The target is a kinesin light chain from Athelia sp. TMB; the sequence shown may be one domain of it.

Target sequence: MEGLANVYRDQFKFDAAAALYVRVQAGREKQLGTEHLADTLTTMKSLGELYLDQSKYDEAEKLFARVLQSNKKQLGEEHPETLFVVAGFALLRENQGRWEETEELYRQALTGAEKTLGPSHEETRNIVEHLADLFDKQGKEEDAGALRARFREVEQKA

Starting design, a nanobody, numbered sequentially along the chain: QVQLQESGGGLEQAGDSLRLSCAASGLTSRIYASGWFRQAPGKEREFVAYIRIIGGSTYYTNSVKGRFTISRDNAKNTVYLQMNSLKPEDTAVYYCARSRRAGGLLFEEGYDYWGQGTQVTVSS

Structure prediction before any mutation:
Amino acid sequence: MEGLANVYRDQFKFDAAAALYVRVQAGREKQLGTEHLADTLTTMKSLGELYLDQSKYDEAEKLFARVLQSNKKQLGEEHPETLFVVAGFALLRENQGRWEETEELYRQALTGAEKTLGPSHEETRNIVEHLADLFDKQGKEEDAGALRARFREVEQKA
Amino acid sequence: QVQLQESGGGLEQAGDSLRLSCAASGLTSRIYASGWFRQAPGKEREFVAYIRIIGGSTYYTNSVKGRFTISRDNAKNTVYLQMNSLKPEDTAVYYCARSRRAGGLLFEEGYDYWGQGTQVTVSS
């Protein structure tokens, strides 16, 4: 089933691929702690990102929501893979122009990344830059500058 | 301003490997993704691969999947395209690009900064 889903994805038949990945994901959740579930969820997140790239926001949201729910259950709310899906939701909301929800999602991802990865970790700093850019777009230049300056100092000392 | 420079192109034989580099100079904050495009003679420029900043997710056009790998070295502000098992149809000018957008990464319009291109020629 996953092999057929991969073929559909490679043929740009994303709706068919998504439907099959959801069925694979549901079956693999019953096999607690399996690496196969983690791979399936990563692939579903990537497909959600491809939908986002094509401005197919409803389709992207469905995949991100399913992956987020499963990651929270299997890995916890603050696990790095869960936070990366939260950041994917933030990108989706940003493309939809829903600035308040975007900020909330990036703040959630940043708080978790600082805690679990550390403030100097490359992924933490990537989230910082996206949140700071969002502040700039909202005219919150002091917030953007302060955020970047804090993490630039950490980077220089590392 | 951001400037992108590709390097590593050349003449190769089918089955060979080649690694392209794309160095960036200037301020590169607010980058959401880096990508590679290519333009074969007489054809439109086409998407090859991208890598997202957060989480490092990659995506490849079907014709290069399993043969090409996009990667990055943030310390060098450089993005790479490792091209294995080269085929004559890989012959093209290869362009690196960087995006300040949250989406649209499969299309040229999703990218804001472009390199000048490097020629890759693969003979049979």

Structures and outcomes alike are computed, not measured: the effect of each change is inferred from how a predictive model rates the modelled interface.

### Mutant 1: position 104

Problem: Gly104 sits in CDR3 of the binder. What does serine in place of Gly104 do?

Solution: The mutant scores below the parent sequence, by a plain margin, so glycine stays. In the parent model, Gly104 makes only marginal contact with the target's Asp53. With serine, the model no longer settles on a reliable placement, so no new contact can be read. Serine is small and polar, yet still bulkier than glycine, and a likely reason is that this tight spot has little room for a side chain.

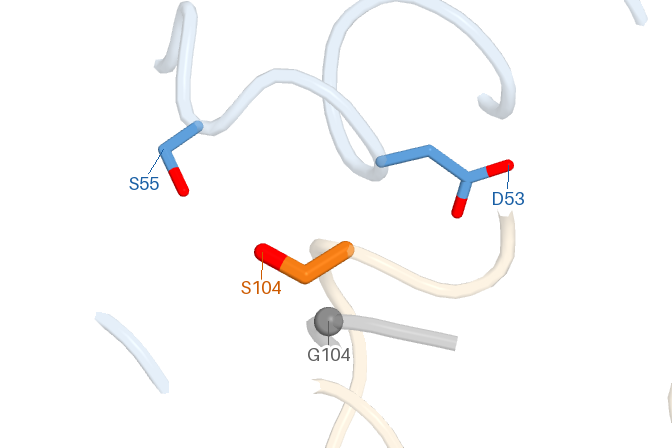
Serine in place of Gly104, with the old side chain in gray, the new one in orange and the target's Asp53 and Ser55 in blue. The close-ups each come from a single predicted structure, whose polar contacts are dashed; the text goes by what most predictions agree on, which may be fewer bonds.

### Mutant 2: position 53

Problem: Ile53 lies in CDR2. How does leucine in place of Ile53, a swap between two greasy side chains of equal size, affect the design?

Solution: The change is predicted to be advantageous, and Leu53 is carried into the parent sequence. The contacts at the position itself are the same before and after: a backbone hydrogen bond to the target's Asn126, and packing against Asn126 and His130. Differences appear elsewhere. The binder's Ile54 now also packs against the target's Phe84, and its Arg100 forms a salt bridge with Asp133. In exchange, the binder's Arg30 loses packing on Asp136 and Tyr32 loses a hydrogen bond to Asp133. This mixed balance does not clearly explain the gain.

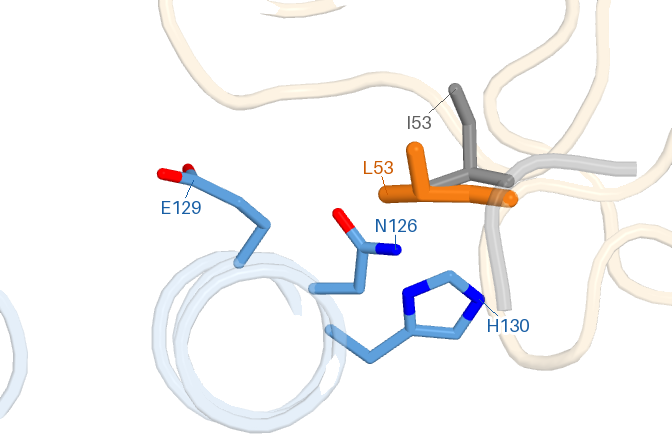
Leucine in place of Ile53, shown with the target's Asn126, Glu129 and His130.

### Mutant 3: position 59

Problem: Tyr59 is a large aromatic residue in CDR2. What follows from alanine in place of Tyr59?

Solution: The modelled interface deteriorates sharply, and the parent sequence keeps its tyrosine. There, Tyr59 packs against the target's Phe12 and Leu50, a greasy patch that suits an aromatic ring. Alanine has only a methyl group to offer, and the mutant's placement is too uncertain to show any replacement contact. The loss of that broad packing surface probably accounts for much of the drop.

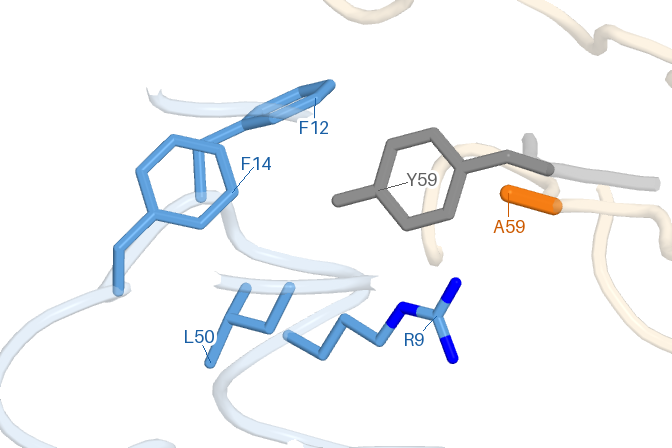
Alanine in place of Tyr59, shown with the target's Arg9, Phe12, Phe14 and Leu50.

### Mutant 4: position 105

Problem: Leu105 is in CDR3. Can methionine, also hydrophobic but unbranched, stand in place of Leu105?

Solution: The mutant is predicted to bind far worse than the parent sequence, which remains unchanged. Leu105 reaches the target through its backbone, with a hydrogen bond to Asp53. Methionine has a backbone too, so in principle that bond could survive, but the model gives no dependable pose in which to find it. The contacts leave the size of this fall unexplained; perhaps the longer, differently shaped side chain does not fit as leucine does.

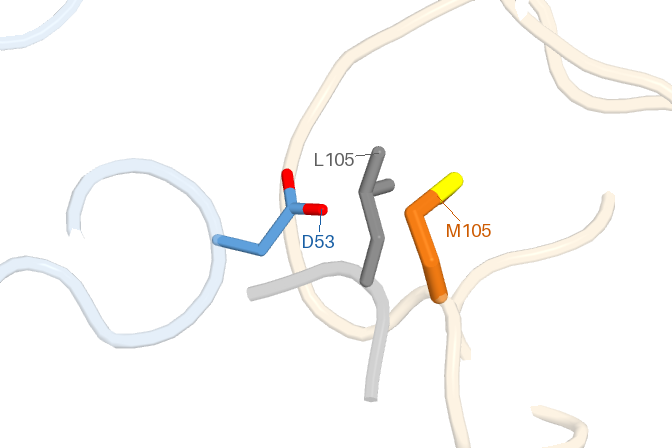
Methionine in place of Leu105, shown with the target's Asp53.

### Mutant 5: position 103, glutamate

Problem: Gly103 is another CDR3 glycine. What happens with glutamate in place of Gly103?

Solution: The change is predicted to be severely damaging, and Gly103 is retained. In the parent sequence this residue only grazes the target's Asp53 and Asn95. The mutant has no trustworthy placement, so its contacts stay unknown. Glutamate brings both bulk and a negative charge close to Asp53, itself negative, and either could plausibly hurt. This mutant alone cannot separate the two.

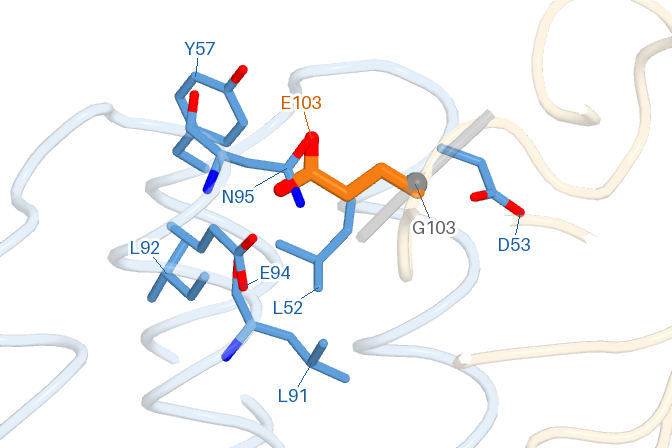
Glutamate in place of Gly103, laid onto the earlier design's pose, with the target's Leu52, Asp53, Tyr57, Leu91, Leu92, Glu94 and Asn95.

### Mutant 6: position 103, isoleucine

Problem: Isoleucine is bulky but uncharged. How does it perform in place of Gly103?

Solution: It scores far below the parent sequence, so glycine holds its place again. The starting contacts are the same slight ones, to the target's Asp53 and Asn95, and once more the mutant's pose cannot be relied on. Since isoleucine carries no charge, repulsion between charges cannot be the whole story at this position. Bulk is the more economical inference.

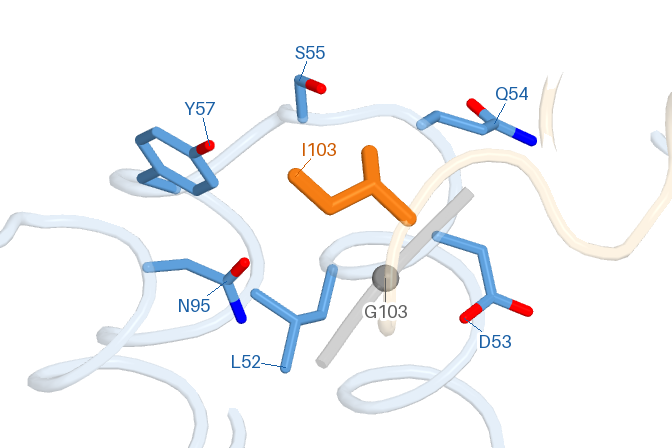
Isoleucine in place of Gly103, shown with the target's Leu52, Asp53, Gln54, Ser55, Tyr57 and Asn95.

### Mutant 7: position 100, isoleucine

Problem: Arg100 is a long, positively charged residue in CDR3. What does isoleucine in place of Arg100 change?

Solution: The modelled interface becomes much worse, and Arg100 stays. In the parent sequence it forms a salt bridge with the target's Asp133, while its backbone hydrogen-bonds to Lys137. Isoleucine is neutral and cannot make the salt bridge. The model finds no firm pose for the mutant, so the fate of the backbone bond is unclear, but losing a positive charge beside an acidic residue is a reasonable part of the explanation.

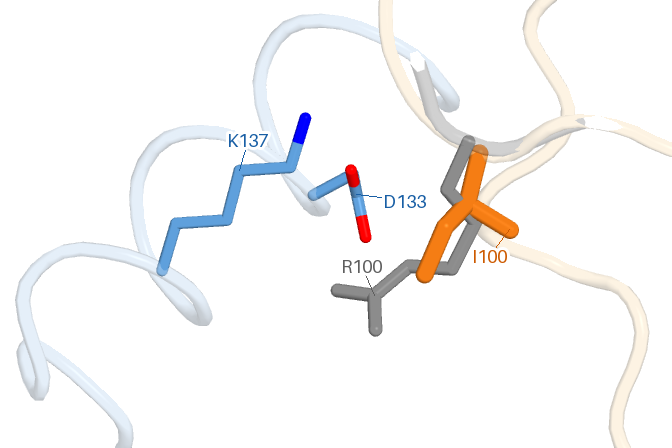
Isoleucine in place of Arg100, laid onto the earlier design's pose, with the target's Asp133 and Lys137.

### Mutant 8: position 55, tyrosine

Problem: Gly55 is in CDR2. What is the effect of tyrosine in place of Gly55?

Solution: A large predicted loss follows, and the parent sequence goes forward with Gly55. This glycine has no side chain, and meets the target through a backbone hydrogen bond to Glu123. Tyrosine adds a big aromatic ring at a point of close approach, and the mutant's position on the target becomes unreliable. The likeliest reading is that the ring needs more space than the parent arrangement leaves.

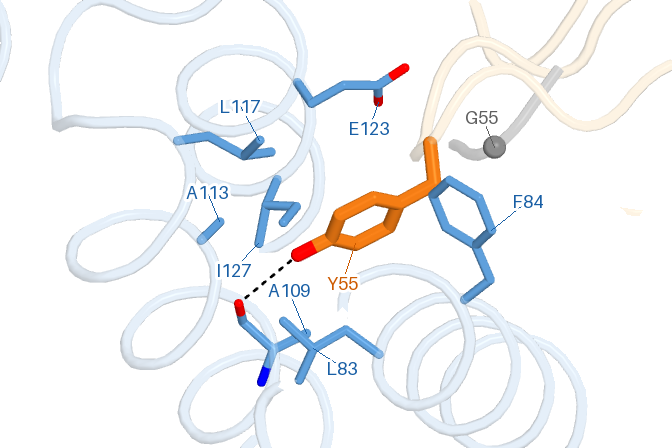
Tyrosine in place of Gly55, shown with the target's Leu83, Phe84, Ala109, Ala113, Leu117, Glu123 and Ile127.

### Mutant 9: position 100, lysine

Problem: Lysine is positively charged, like arginine. How well does it serve in place of Arg100?

Solution: The mutant again falls far below the parent sequence, and arginine is kept. Here a pose can be read: Lys100 has no lasting contact with the target, so both the salt bridge to Asp133 and the backbone bond to Lys137 are gone. Other binder residues suffer too. Tyr32 no longer packs on Asp133, Ile54 leaves Phe84, Leu105 loses its backbone bond to Asp53, and Arg30 comes near the target's Lys137, a like charge. Positive charge by itself, then, does not seem to be enough here.

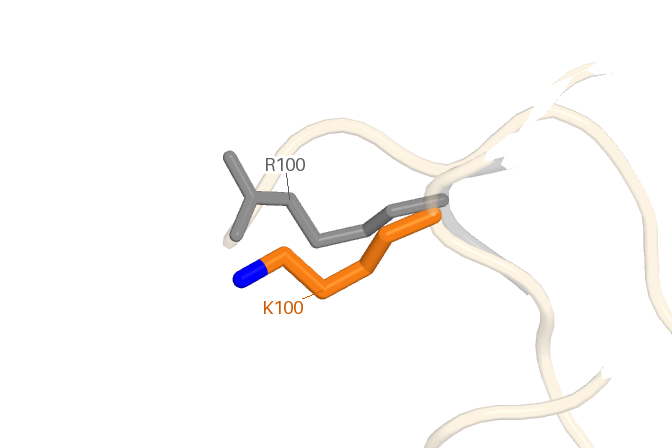
Lysine in place of Arg100, with the old binder laid onto the new pose and no target residue close enough to be drawn.

### Mutant 10: position 54

Problem: Ile54 is a hydrophobic CDR2 residue. What does tyrosine in place of Ile54 do?

Solution: It is predicted to be heavily damaging, so Ile54 remains. In the parent sequence, isoleucine packs against the target's Phe84, Ala87, Asn126, Ile127 and His130, a largely greasy setting that matches its character. Tyrosine is larger and has a polar hydroxyl group. With no settled pose for the mutant, it is only an inference that one or both of these features disturb a close fit.

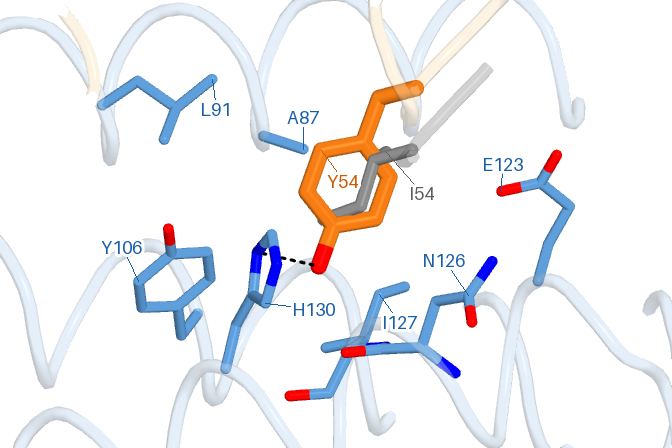
Tyrosine in place of Ile54, shown with the target's Ala87, Leu91, Tyr106, Glu123, Asn126, Ile127 and His130.

### Mutant 11: position 102

Problem: Ala102 is a small CDR3 residue. How does valine, only slightly larger, fare in place of Ala102?

Solution: Despite the modest change in size, the mutant is predicted to bind far worse, and alanine is retained. Ala102 packs against the target's Leu91 and Glu94, and its backbone hydrogen-bonds to Asn95. Valine is just as hydrophobic in kind, so greasiness is unlikely to be the problem. Its extra bulk may be, although the mutant's uncertain placement hides any actual clash.

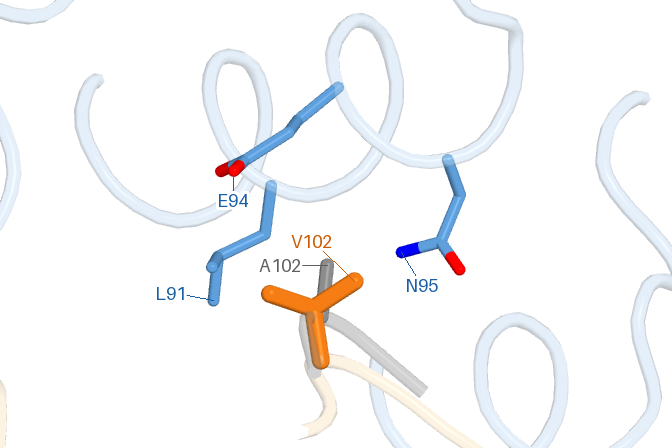
Valine in place of Ala102, shown with the target's Leu91, Glu94 and Asn95.

### Mutant 12: position 103, threonine

Problem: Threonine is polar, uncharged and smaller than isoleucine. What results when it takes the place of Gly103?

Solution: The score drops far below that of the parent sequence, which continues with glycine. Nothing dependable can be said of Thr103's own contacts, because the model does not commit to a pose. The parent's faint touches on the target's Asp53 and Asn95 offer little to lose, so the added side chain itself is the more likely trouble. Polarity does not rescue it.

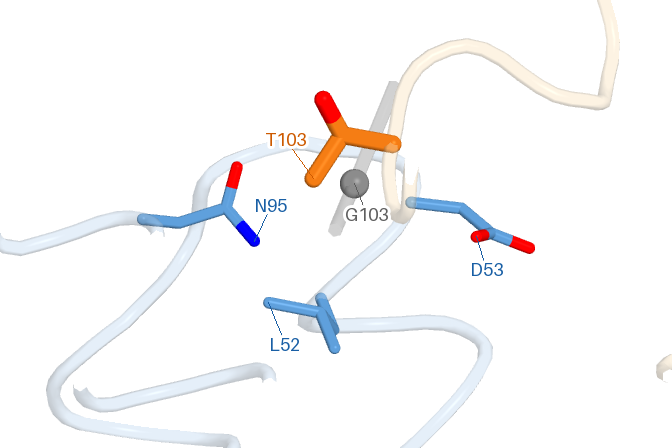
Threonine in place of Gly103, shown with the target's Leu52, Asp53 and Asn95.

### Mutant 13: position 53, histidine

Problem: The parent sequence now has Leu53 in CDR2. What happens with histidine in place of Leu53?

Solution: The modelled interface deteriorates greatly, and Leu53 stays. Leucine packs on the target's Asn126 and His130 and makes a backbone hydrogen bond to Asn126. Histidine is polar and aromatic, and no confident arrangement emerges for it. Both isoleucine and leucine give a readable interface here, which suggests that a greasy, non-aromatic side chain suits the position better.

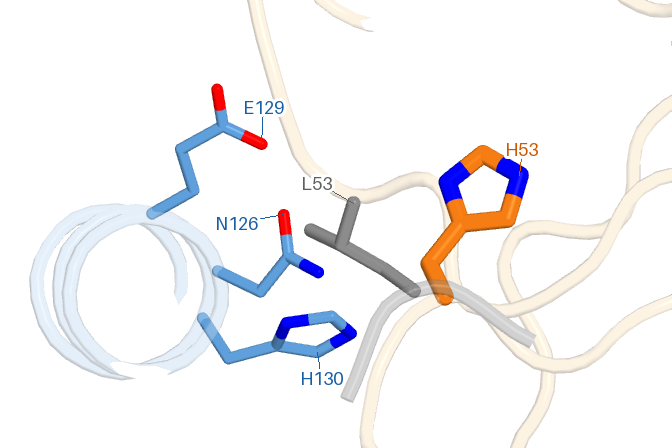
Histidine in place of Leu53, shown with the target's Asn126, Glu129 and His130.

### Mutant 14: position 103, alanine

Problem: Alanine is the smallest step up from glycine. What does it do in place of Gly103?

Solution: Even this change is strongly damaging in the prediction, and Gly103 is kept. The pose is readable, and it shows gains: Ala103 packs on the target's Asp53, the binder's Arg30 forms a salt bridge with Asp133, Tyr50 hydrogen-bonds to Asp53, and the side chain of Arg52 bonds to the backbone of Glu49. Against these, Tyr32 loses packing on Asp133, Ile54 loses Phe84, and the backbone of Arg100 loses Lys137. The tally does not explain so large a fall, though it fits a position that accepts no side chain.

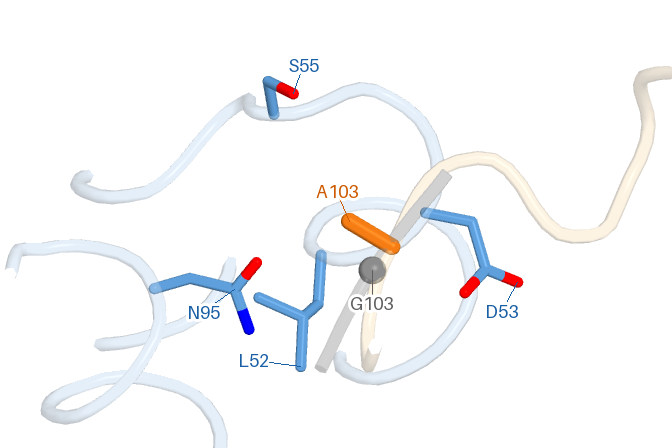
Alanine in place of Gly103, shown with the target's Leu52, Asp53, Ser55 and Asn95.

### Mutant 15: position 55, leucine

Problem: Leucine is hydrophobic and not aromatic. How does it do in place of Gly55?

Solution: It does much worse than the parent sequence, which again keeps its glycine. The backbone hydrogen bond from Gly55 to the target's Glu123 cannot be confirmed in the mutant, whose pose is unsure. Tyrosine and leucine differ in shape and polarity but both add bulk, so crowding is the simplest shared explanation.

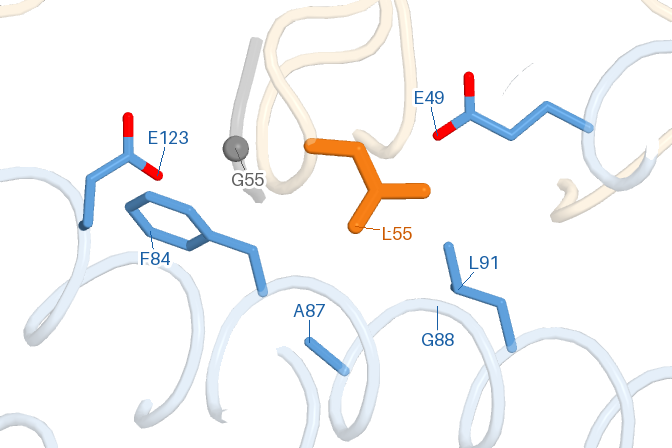
Leucine in place of Gly55, shown with the target's Glu49, Phe84, Ala87, Gly88, Leu91 and Glu123.

### Mutant 16: position 100, leucine

Problem: What is the outcome of leucine in place of Arg100?

Solution: The mutant scores well below the parent sequence, and arginine goes forward. Leucine, like isoleucine, is neutral and cannot pair with the target's Asp133. Its pose is not dependable, so whether the backbone still reaches Lys137 is unknown. The missing salt bridge is the plainest likely cause.

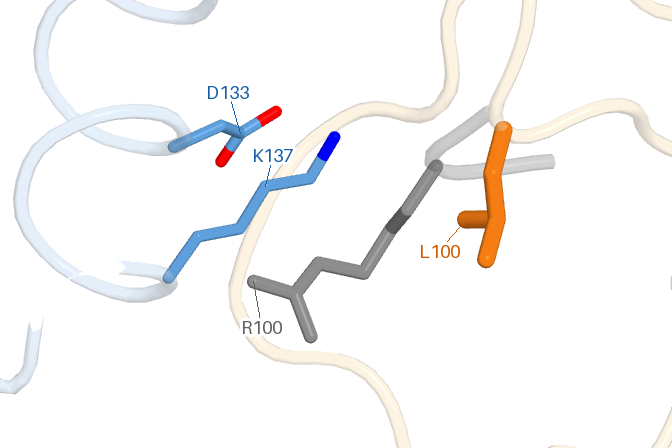
Leucine in place of Arg100, shown with the target's Asp133 and Lys137.

### Mutant 17: position 100, tryptophan

Problem: Tryptophan offers a large aromatic surface. Does it work in place of Arg100?

Solution: No; the predicted loss is large, and the parent sequence is unchanged. Tryptophan cannot supply the positive charge that pairs with the target's Asp133, and the model shows no reliable new packing to make up for it. Size alone evidently does not replace arginine here.

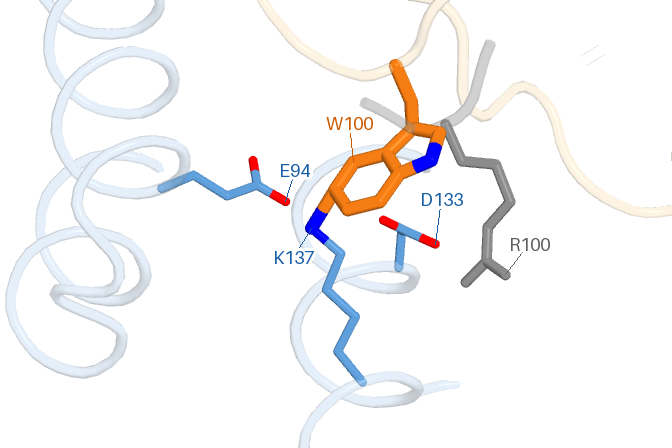
Tryptophan in place of Arg100, shown with the target's Glu94, Asp133 and Lys137.

### Mutant 18: position 50

Problem: Tyr50 is an aromatic residue in CDR2. What does proline in place of Tyr50 do?

Solution: The modelled interface improves greatly, and Pro50 joins the parent sequence. Tyr50 packs on the target's Leu50, whereas Pro50 has no steady contact of its own. Elsewhere, the binder's Arg30 gains a salt bridge with Asp133, Tyr32 a hydrogen bond to Asp133, and Arg52 packing on Leu91. Yet Arg52 gives up its salt bridge with Glu49, and Arg100 loses both its salt bridge with Asp133 and its backbone bond to Lys137. The contacts therefore do not explain the size of the gain.

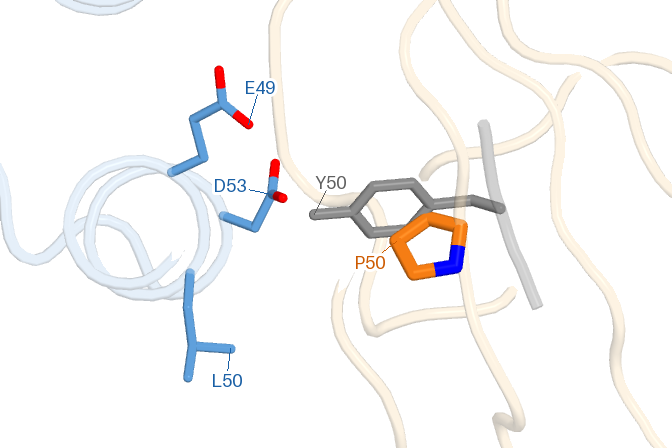
Proline in place of Tyr50, shown with the target's Glu49, Leu50 and Asp53.

### The best design and what the target wants

The best design overall carries leucine in place of Ile53 and proline in place of Tyr50, and it scores far above the starting design: QVQLQESGGGLEQAGDSLRLSCAASGLTSRIYASGWFRQAPGKEREFVAPIRLIGGSTYYTNSVKGRFTISRDNAKNTVYLQMNSLKPEDTAVYYCARSRRAGGLLFEEGYDYWGQGTQVTVSS

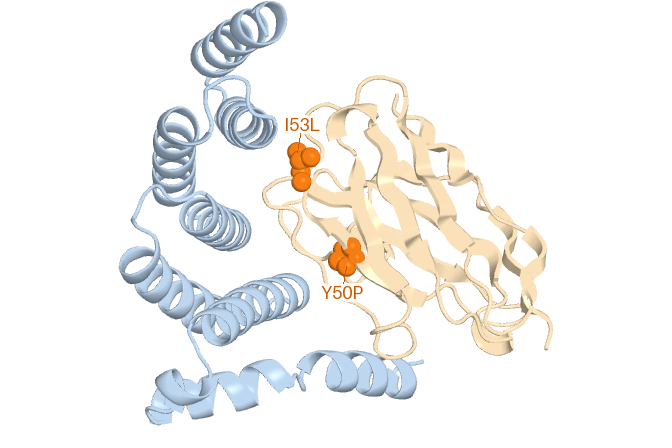
The whole final complex, with the target in pale blue, the binder in pale orange and the side chains that differ from the start as orange spheres.

The predictions favor a binder that meets this helical surface with a greasy core and positive charges around it. In CDR2, position 53 favors leucine over isoleucine and disfavors histidine, while position 54 favors isoleucine over tyrosine beside the target's Ala87, Ile127 and His130. Tyr59 is worth keeping for its ring: in the final model it packs on the target's Leu50 and Asp53 and hydrogen-bonds to Asp53.

Small residues matter as much. Gly55 and Gly103 tolerate none of the side chains tried, Gly104 is better than serine, and Ala102 is better than valine. Adding bulk at these points is the main thing to avoid. Leu105 is also preferred to methionine, for reasons the contacts leave open.

The target's acidic residues invite positive charge. In the final model the binder's Arg30 pairs with Asp133, Arg52 with Asp53 and Arg72 with Glu123, though none of these arginines was varied. Arg100 outperforms isoleucine, leucine, tryptophan and even lysine, but all four were tried before Pro50 arrived. Since the final model lacks Arg100's salt bridge, its importance there is uncertain. Pro50 itself is strongly favored, but its benefit was seen only alongside Leu53 and is best treated as an observation, not a rule.